# Shaping an antibody against the delta subunit of nitrite oxidoreductase

A phenylalanine, offering its greasy ring from a helix, marks the site in question. It belongs to our target, the delta subunit of nitrite oxidoreductase from Nitrolancea hollandica, and our binder is an antibody Fv. Every structure and binding verdict here is a computed prediction, untested by experiment.

Target: MVSMSRDTSEKRIFQLFSRILGYPQQDLAEATRECEGLIREETPEAAEFLAEFRAIVEDTPLGRMEEIYTGAFDLEANWQLYIGYHLFGESYARSIFLLELKERFRAGGFPPPEAELPDHAAVLLAFLGVCDDRQQVDELVDEALLPTLNRLTGEGEDVIEEELEEGEEESEEIQRQRSSREVYDGVLRALRMVLLQQQARLALQGSTSVERE

Starting design: VH: DVQLQESGPSLVKPSQTLSLTCSVTGDFRSLSAHSWIRKFPGNRLEYMGYVMIFDYTNYNPSLKSRISITRDTSKNQYYLDLNSVTTEDTATYYCANILLDYWGQGTLVTVSA VL: DIVLTQSPATLSVTPGNSVSLSCRASQSIGNKLHWYQQKSHESPRLLIKFASTRVSGIPSRFSGSGSGTDFTLSINSVETEDFGMYFCQQENIYLQTFGGGTKLEIK

Structure prediction before any mutation:
């Protein structure tokens, strides 16, 4: 088997994470397995998170995976996959971010999504999977994806608060949502680890090129 | 914890440029969008503008000809430049995130001959 | 331009009593109104977002109500730590603005 170049491999990894974080399709387990293979050498812990997710996908009917996805991301605003929400909340700045993303997609020849907003993580990852502008990829990873993933995984300093009032029991709906998020938690952590590894490689490259302007 | 701190001169002469720096510690939302707000004598607050990813800016129309908000994400710093100041620009200047739930301590800038 | 008019400009109250602060917008802003407290020598502190949602860590004696053009901040059983300035703020697509403030002081 001919190994892919690092840039081609990185684009494929973005494309696969886009498939994994999109609404579940029949090829979810296959996409996860391919992603595991591509990331295992440089990020073995991330590959283990994906292997655990794949095992769940393989044992779960597609319709049930769709319910899990919806429970994880679509029912509770604080856990949504819309990057602009995590960066800006419901402020006017998110509307500007959406417009700027649409222009960048247009300029890069990336077709606008028909059924999704530009700032959905799966949409942005799909764009990064075909984007040849390294500076733009680095900008979107550093300033959009990683801050969002830090919040969603609880690894950042700004955490999603999830508290009950004193004496209040969790409803069955809240318990189901938490269980669904736990299924996808490993995917989010894996993506975060892969992106941090990419940053570390770029910082090393920049260090060896310090004489450039 | 996210912390913001303003720095810069406390005294600026009329017709000069007022230049302030906001230094941010913490790595969430502090890099996404940042605002400058000022409080005049008499307790009136004025939203001045913000800068966000892609170096997109939005400025208060009353200041648009004189204001520049920029950033250096490698230093976690955000900058305010206000040109051609007059004594009416004397105020306490704050940096904050776009949601205005994290504010710096504020810095008093006096514009005086 | 959207003008926020706060009233009264100054409100004197004995601790333990309850008060209401008014904010009126010159045109409808839905629920996109936020309330801030600023004590002497401190930065503004967000109390209520989107007219009625109390921010985490804010005491339950603070509550907000209203929509459209008329908004109210209520403080039940004012405590000595509550004295200071209160501002409303609106966001819109073109310009965020603040009200002129209400000073809450001890009677």
């Amino acid at each position: 088997m001919v190994s892919m170049s690092r840039d081609t491999s990185e684009k494929r990894i973005f494309q696969l994470f886009s498939r994994i974080l999109g609404y579940p399709q029949q090829d979810l387990a296959e996409a996860t397995r391919e992603c595991e293979g591509l990331i295992r050498e440089e990020t073995p812990e991330a590959a283990e998170f994906l292997a655990e997710f794949r095992a769940i996908v393989e044992d779960t009917p597609l319709g049930r995976m769709e319910e899990i996805y919806t429970g994880a991301f679509d029912l509770e605003a604080n856990w949504q996959l819309y990057i602009g929400y995590h960066l800006f909340g419901e402020s006017y700045a998110r509307s500007i971010f959406l417009l700027e993303l649409k222009e960048r997609f247009r300029a890069g020849g990336f077709p606008p999504p028909e059924a999704e907003l530009p700032d959905h993580a799966a949409v942005l990852l799909a764009f990064l999977g075909v984007c040849d502008d390294r500076q733009q990829v680095d900008e979107l990873v550093d300033e959009a994806l990683l801050p969002t993933l830090n919040r969603l995984t609880g690894e950042g300093e700004d955490v999603i608060e999830e508290e009950l009032e004193e004496g209040e029991e969790e409803s069955e709906e809240i318990q189901r949502q938490r269980s669904s998020r736990e299924v996808y938690d490993g995917v989010l952590r894996a993506l975060r680890m892969v992106l941090l590894q990419q940053q570390a490689r770029l910082a090393l490259q920049g260090s060896t090129s310090v004489e450039r302007e | 914890d996210v912390q913001l701190q303003e720095s810069g001169p406390s005294l600026v002469k009329p017709s000069q440029t007022l230049s302030l720096t906001c230094s941010v510690t913490g790595d969430f939302r502090s890099l996404s969008a940042h605002s400058w707000i000022r409080k005049f004598p008499g307790n009136r607050l004025e939203y001045m503008g913000y800068v966000m990813i892609f170096d997109y800016t939005n400025y208060n129309p009353s200041l648009k000809s004189r204001i520049s908000i920029t950033r250096d994400t490698s230093k976690n710093q955000y900058y305010l430049d206000l040109n051609s100041v007059t004594t009416e620009d004397t105020a306490t200047y704050y940096c904050a995130n776009i949601l205005l739930d994290y504010w710096g301590q504020g810095t008093l800038v006096t514009v005086s001959a | 331009d959207i003008v926020l008019t706060q009233s009264p400009a100054t409100l004197s109250v004995t601790p333990g009593n309850s008060v209401s602060l008014s904010c009126r917008a010159s045109q409808s802003i839905g629920n996109k109104l936020h309330w801030y407290q600023q004590k002497s020598h401190e930065s503004p502190r967000l109390l209520i977002k989107f007219a009625s949602t109390r921010v985490s860590g804010i005491p339950s004696r603070f509550s907000g109500s209203g929509s459209g053009t008329d908004f109210t901040l209520s403080i039940n059983s004012v405590e000595t730590e509550d004295f200071g300035m209160y501002f409303c703020q609106q966001e819109n697509i073109y310009l965020q603005t603040f009200g002129g403030g209400t000073k809450l002081e001890i009677k």

That phenylalanine is F88, and the largely helical site also includes Y92, I96, F97 and several glutamates. Target residues carry no prefix, while H: and L: mark the binder's heavy and light chains, each numbered sequentially. Each trial mutates the template, meaning the best design so far.

## Trial 1

We begin with H:S32→T, H:I53→F and L:I93→V. The serine, in CDR-H1, rests on F88; H:I53, in CDR-H2, meets F97 and E143; and L:I93, in CDR-L3, touches Y92. Would this variant be preferred over the template?

Result: No, the template is predicted to bind far better. The variant finds no reliable placement. Added bulk near the target's phenylalanines may be responsible, but no mutation is tested alone.

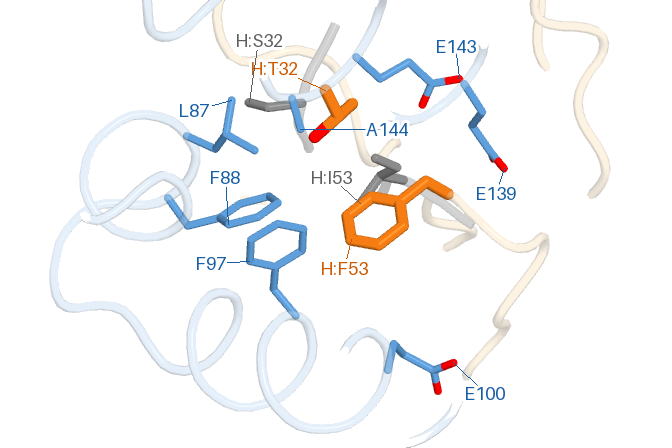
H:I53→F and H:S32→T near F88, F97 and E143, with old side chains gray, new ones orange and target residues blue. In every panel, a dashed line is a polar contact in that particular model; some don't hold up in repeat predictions, and the text doesn't count them.

## Trial 2

Next come H:S32→L and H:A33→G, both at residues lying against F88, and H:I53→V, beside F97 and E143. True or false: variant and template bind about equally?

Result: False; predicted binding is far worse. With no trustworthy pose to inspect, we can only suspect that leucine crowds the serine's place.

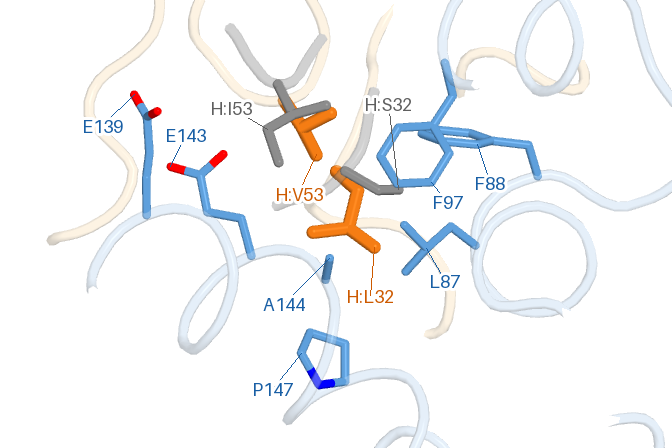
H:I53→V and H:S32→L near F88, F97 and E143.

## Trial 3

Consider H:D27→T, H:F54→L and L:I93→Q. The aspartate sits near the like-charged E157, and the isoleucine touches Y92. The CDR-H2 phenylalanine nestles among F97, E100, L101, R104, E139 and L140. Does the variant show enhanced affinity?

Result: No, predicted affinity is greatly diminished. Removing a likely repulsion is not enough, and the uncertain pose leaves the cause unexplained.

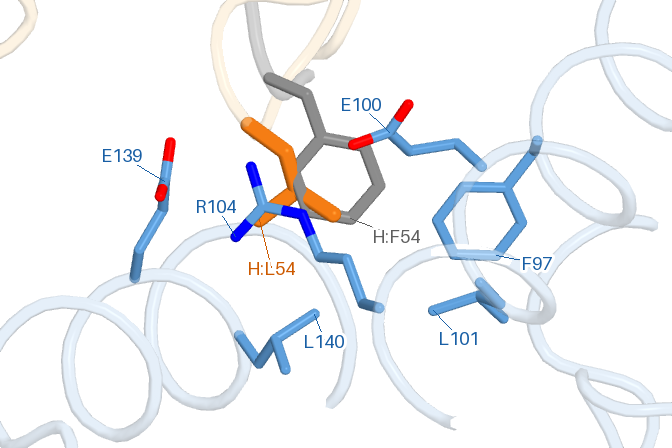
H:F54→L among F97, L101, R104 and L140.

## Trial 4

Now H:F54→L, in that same pocket, accompanies H:S32→V and H:I98→V. The serine contacts F88, and the CDR-H3 isoleucine contacts A93. Do these mutations improve recognition?

Result: No, modelled recognition worsens sharply, again without a dependable pose. Every replacement of H:S32 so far has fared badly, though always alongside other mutations.

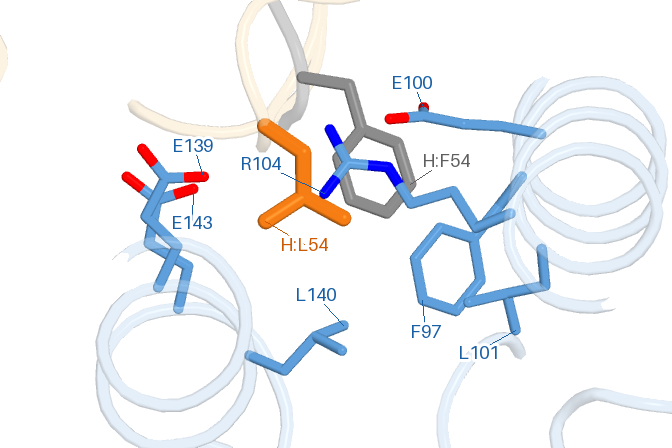
H:F54→L beside F97, R104, L140 and E143.

## Trial 5

Take H:G26→Y, H:R29→K and H:S32→F, all in CDR-H1. The original residues graze E157, graze L87 and lean on F88, respectively. How does binding shift, if at all?

Result: It shifts far downward in the prediction. The phenylalanine reaches F88, E143 and P147, but neither the tyrosine nor the lysine holds a contact, and H:D1 loses its backbone hydrogen bond to E157. The ring may displace the loop.

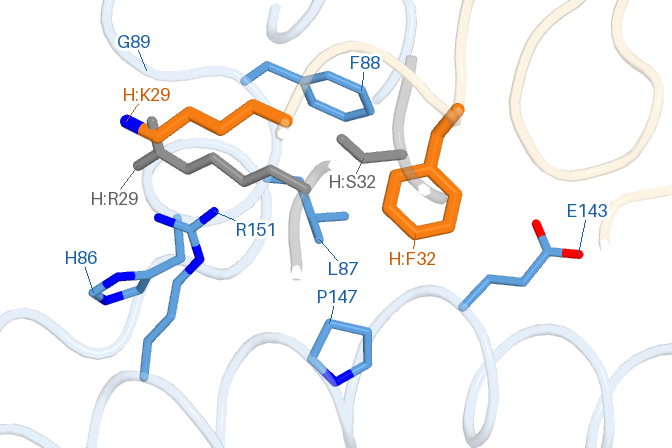
H:R29→K and H:S32→F near L87, F88 and P147.

## Trial 6

In CDR-H2 we make H:Y50→F, H:I53→Y and H:F54→W. H:Y50 brushes Y92 and I96, H:I53 meets F97 and E143, and H:F54 occupies the pocket by L140. Would this variant be preferred?

Result: No, the template is expected to bind far better. H:F50 settles against I96, H:Y53 hydrogen-bonds to the backbone of E139 and L140, and H:W54 keeps most pocket contacts. These contacts do not explain the loss, though two enlarged neighbours may strain the loop.

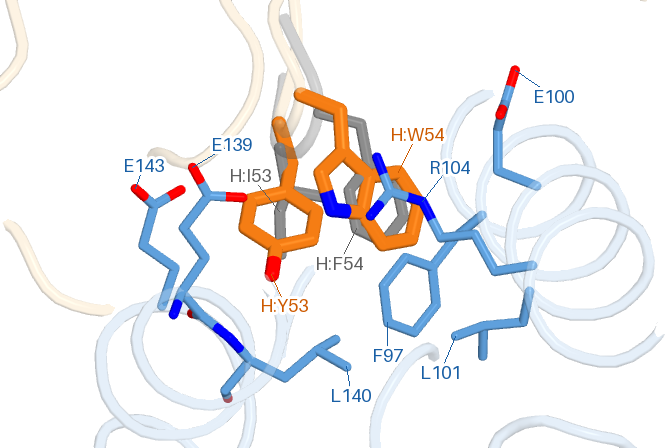
H:F54→W and H:I53→Y near F97, E139, L140 and E143.

## Trial 7

Here we pair H:Y56→V with L:K32→Y. The CDR-H2 tyrosine lies on I96, while the CDR-L1 lysine only skims E90. True or false: variant and template bind about equally?

Result: True, about equally by prediction, and the template stays. The valine contacts E100 instead of I96, and L:Y32 still just skims E90. The ring of H:Y56 seems dispensable.

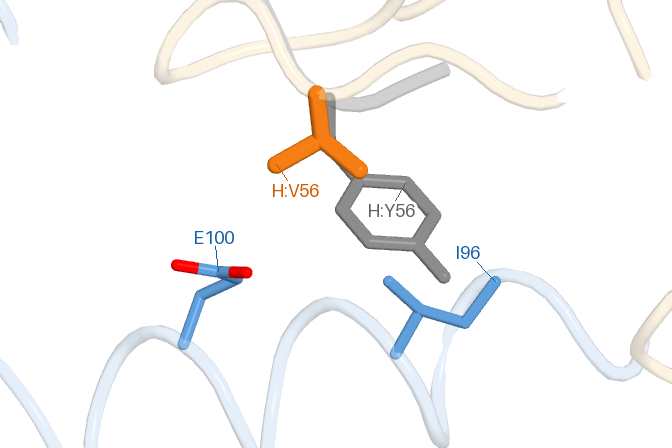
H:Y56→V beside I96 and E100.

## Trial 8

Now combine H:Y56→I with L:Q96→L. The tyrosine rests on I96, and the CDR-L3 glutamine has no lasting target contact. Is affinity enhanced?

Result: Yes, predicted affinity is enhanced, and both mutations enter the template. H:I56 meets E100, and L:L96 lies against Y92. H:I53 gains F88, while H:F54 leaves E100 and forms a backbone hydrogen bond to E143; the H:D1 bond to E157 disappears. Covering the Y92 ring with a nonpolar side chain plausibly helps, although neither mutation is isolated.

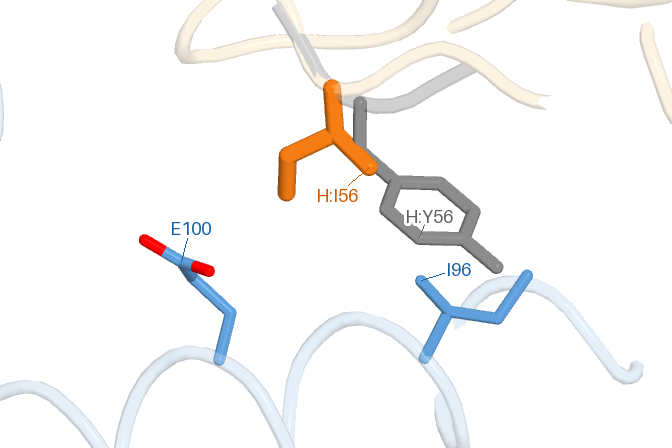
H:Y56→I beside I96 and E100.

## Trial 9

Consider H:D27→E and H:I56→E. The aspartate now makes no persistent contact, and the isoleucine leans on E100. Does recognition improve?

Result: No, computed recognition worsens. H:E27 grazes N150, and H:E56 touches I96 and E100, bringing two negative charges together. The pose shifts, and H:F54 loses its bond to E143. Repulsion is a reasonable explanation.

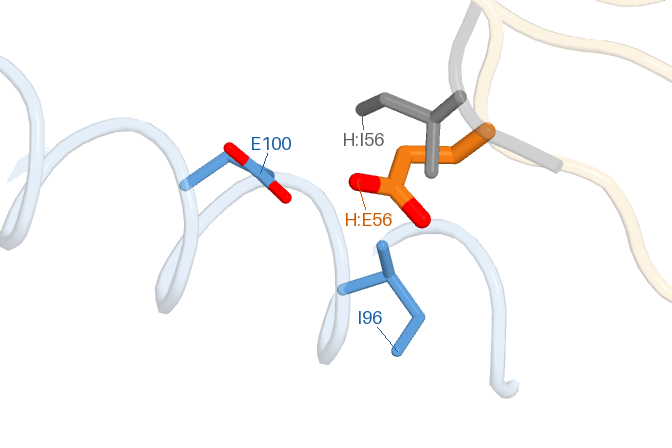
H:I56→E next to I96 and E100.

## Trial 10

Next are H:R29→E, H:F54→N and H:L99→E. The arginine is near the like-charged R151, the phenylalanine sits among F97, R104, E139, L140 and E143, and the CDR-H3 leucine touches S91. Which way, if any, does binding shift?

Result: Predicted binding shifts far downward, and no credible pose emerges. Asparagine probably suits the pocket's greasy walls poorly, and extra acids may be unwelcome at a glutamate-rich site.

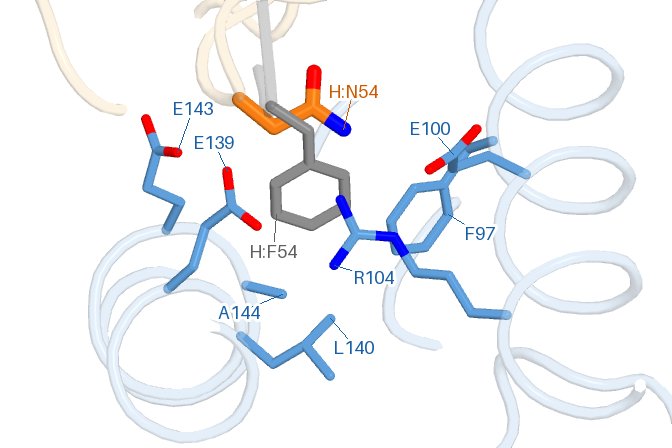
H:F54→N near F97, R104 and L140, with the variant laid onto the template's pose.

## Trial 11

Take H:R29→V, H:Y50→W and H:I56→N. The arginine neighbours R151, the tyrosine contacts Y92 and I96, and the isoleucine meets E100. Would this variant be preferred?

Result: No, the template is predicted to bind better. H:V29 makes no stable contact, H:W50 trades Y92 for A93, and H:N56 touches I96 and hydrogen-bonds to E100. As in trial 9, the pose moves, H:F54 loses its E143 bond and H:I98 leaves Y92. A polar residue at H:56 may favor this poorer arrangement.

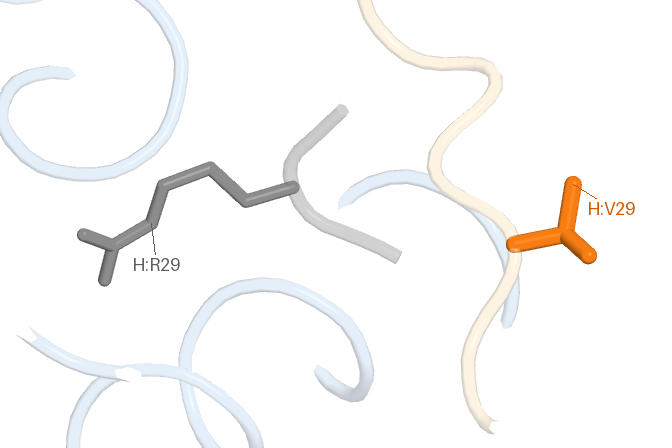
H:R29→V, with the old binder laid onto the new pose and no target residue close enough to draw.

## Trial 12

We now make H:A33→G, H:I53→V and H:F54→L. The alanine just brushes F88, the isoleucine contacts F88, F97 and E143, and the phenylalanine fills the pocket beside F97 and L140. True or false: variant and template bind about equally?

Result: False; the variant is predicted to bind better and becomes the template. H:G33 has no lasting contact, H:V53 keeps the same partners, and H:L54 retains the pocket and the backbone bond to E143. H:I98 moves from Y92 to F88, L:I93 reaches I96, and H:D55 approaches the like-charged E139.

Smaller side chains may let the loops seat more comfortably. Each of these mutations appeared in a much poorer variant in trials 2 to 4, so their value evidently depends on the residues around them.

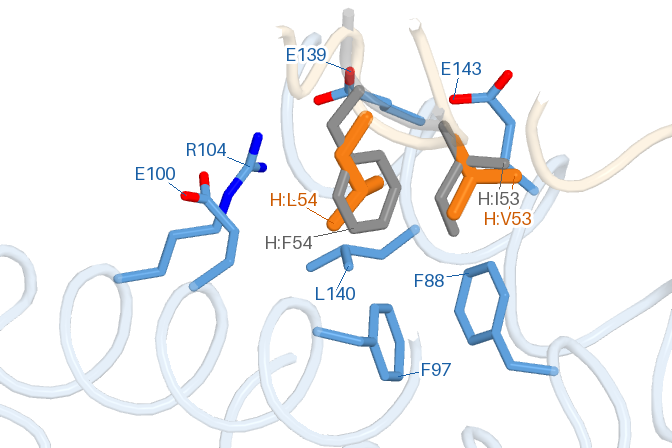
H:F54→L and H:I53→V near F88, F97, L140 and E143.

## Trial 13

Consider H:F28→H, H:I98→Y and L:E91→N. H:F28 lies against P147 and R151. H:I98 touches F88 and A93, and its backbone hydrogen-bonds to Y92. L:E91, in CDR-L3, contacts Y92 and hydrogen-bonds to that residue's backbone. Is affinity enhanced?

Result: No, expected affinity is greatly diminished, and the binder cannot be placed reliably. A bulky tyrosine and a shortened hydrogen-bond partner could both upset the hold on Y92, though the histidine may also contribute.

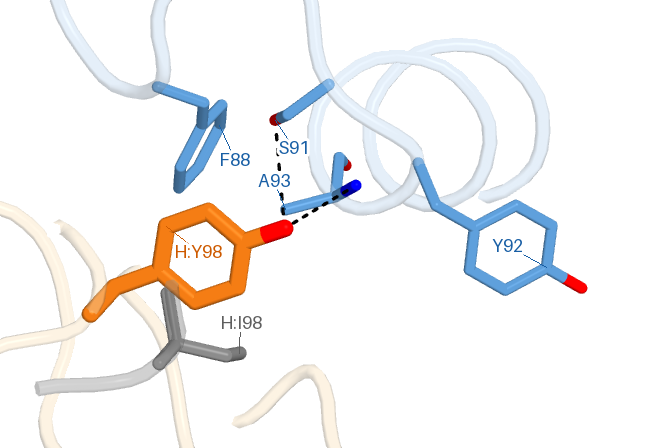
H:I98→Y near F88, Y92 and A93.

## Trial 14

Now come H:D55→N, H:I98→V and L:Y94→L. The CDR-H2 aspartate faces the like-charged E139, the isoleucine sits by F88, Y92 and A93, and the CDR-L3 tyrosine has no consistent contact. Does recognition improve?

Result: Yes, predicted recognition improves, and the template takes all three. Neutral H:N55 only grazes E139. H:V98 gives up A93 but keeps F88 and the bond to Y92, while L:L94 covers Y92 and I96 as L:I93 leaves I96. Relieved repulsion and new nonpolar packing probably share the credit. H:I98→V fared badly in trial 4, so context again seems to matter.

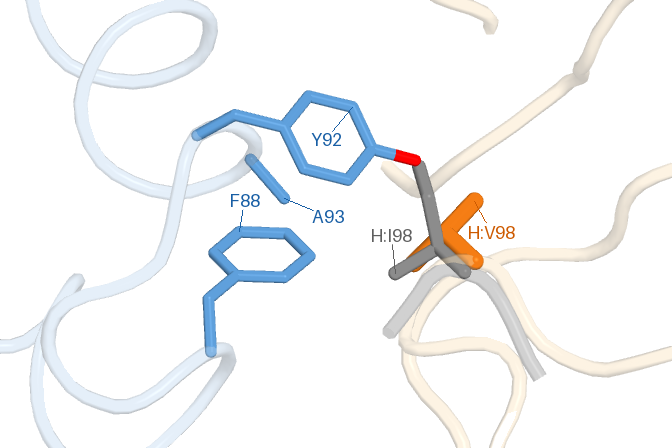
H:I98→V near F88, Y92 and A93.

## Trial 15

We pair H:S32→M with H:L54→Y. The serine touches L87 and F88 and hydrogen-bonds to the L87 backbone. The leucine sits among F97, R104, E139 and L140, its backbone bonding to R104 and E143. How does binding shift, if at all?

Result: It shifts far downward in the model. Methionine extends to E143 and P147 but cannot keep the serine's bond. Tyrosine gains E100 but loses F97 and both backbone bonds. Extra reach apparently does not repay the lost hydrogen bonds.

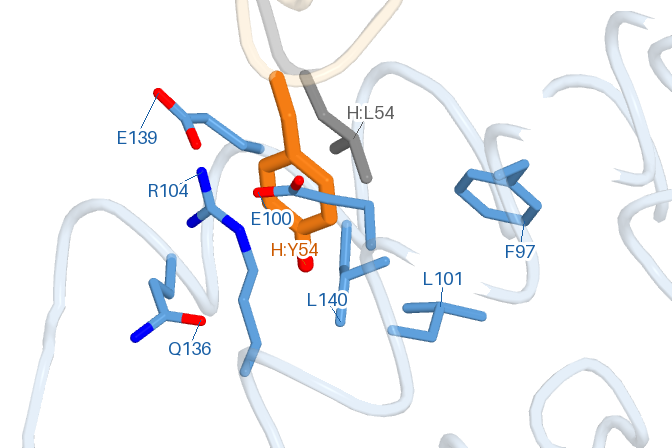
H:L54→Y among F97, E100, R104 and L140.

## Trial 16

Take H:N55→Y and L:L96→T. The asparagine lightly touches E139, and the leucine lies against Y92. Would this variant be preferred?

Result: No, the template is predicted to bind far better. H:Y55 rests on E139, but L:T96 lets go of Y92. L:L94 also loses Y92 and I96, and H:V98 loses its bond to Y92. This suggests that L:L96 supports the whole cluster, though the tyrosine's effect cannot be separated.

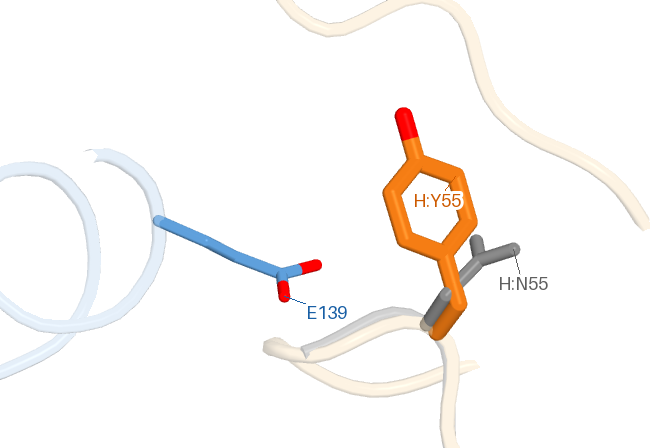
H:N55→Y beside E139.

## The final design

The best design comes from trial 14 and is predicted to bind far better than the start, with a confidently modelled interface. It carries H:A33→G, H:I53→V, H:F54→L, H:D55→N, H:Y56→I, H:I98→V, L:Y94→L and L:Q96→L.

Final sequence: VH: DVQLQESGPSLVKPSQTLSLTCSVTGDFRSLSGHSWIRKFPGNRLEYMGYVMVLNITNYNPSLKSRISITRDTSKNQYYLDLNSVTTEDTATYYCANVLLDYWGQGTLVTVSA VL: DIVLTQSPATLSVTPGNSVSLSCRASQSIGNKLHWYQQKSHESPRLLIKFASTRVSGIPSRFSGSGSGTDFTLSINSVETEDFGMYFCQQENILLLTFGGGTKLEIK

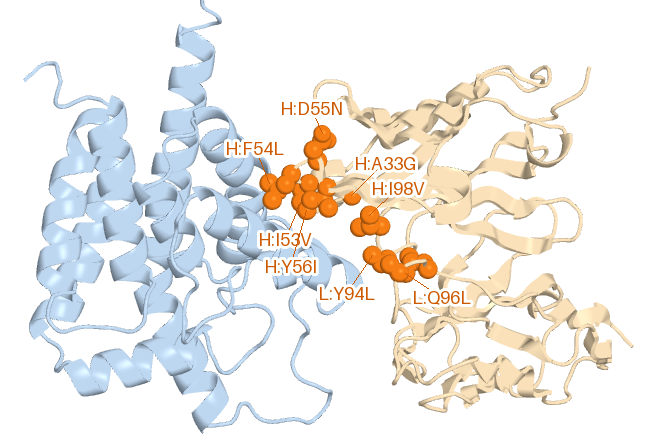
The whole final complex, with the target pale blue, the binder pale orange and side chains that differ from the start as orange spheres.

## What does this target want?

The predictions favor modest nonpolar side chains against the target's aromatic rings. H:M52, H:V53 and H:V98 cover F88, H:L54 occupies the pocket by F97 and L140, and H:I56 meets F97 and E100. L:L94 and L:L96 enclose Y92, while H:Y50 rests on I96.

They also favor keeping the polar anchors: a small H:S32 bonded to the L87 backbone, L:E91 bonded to the Y92 backbone, and the backbone bonds of H:L54 and H:V98. Salt bridges join H:R29 to E155 and framework H:R71 to E143.

Remembering that every trial combines mutations, the predictions argue against enlarging H:32, putting aromatics at H:53 or H:98, using tryptophan, tyrosine or asparagine at H:54, making H:56 or L:96 polar, and placing acids beside E100 or E139.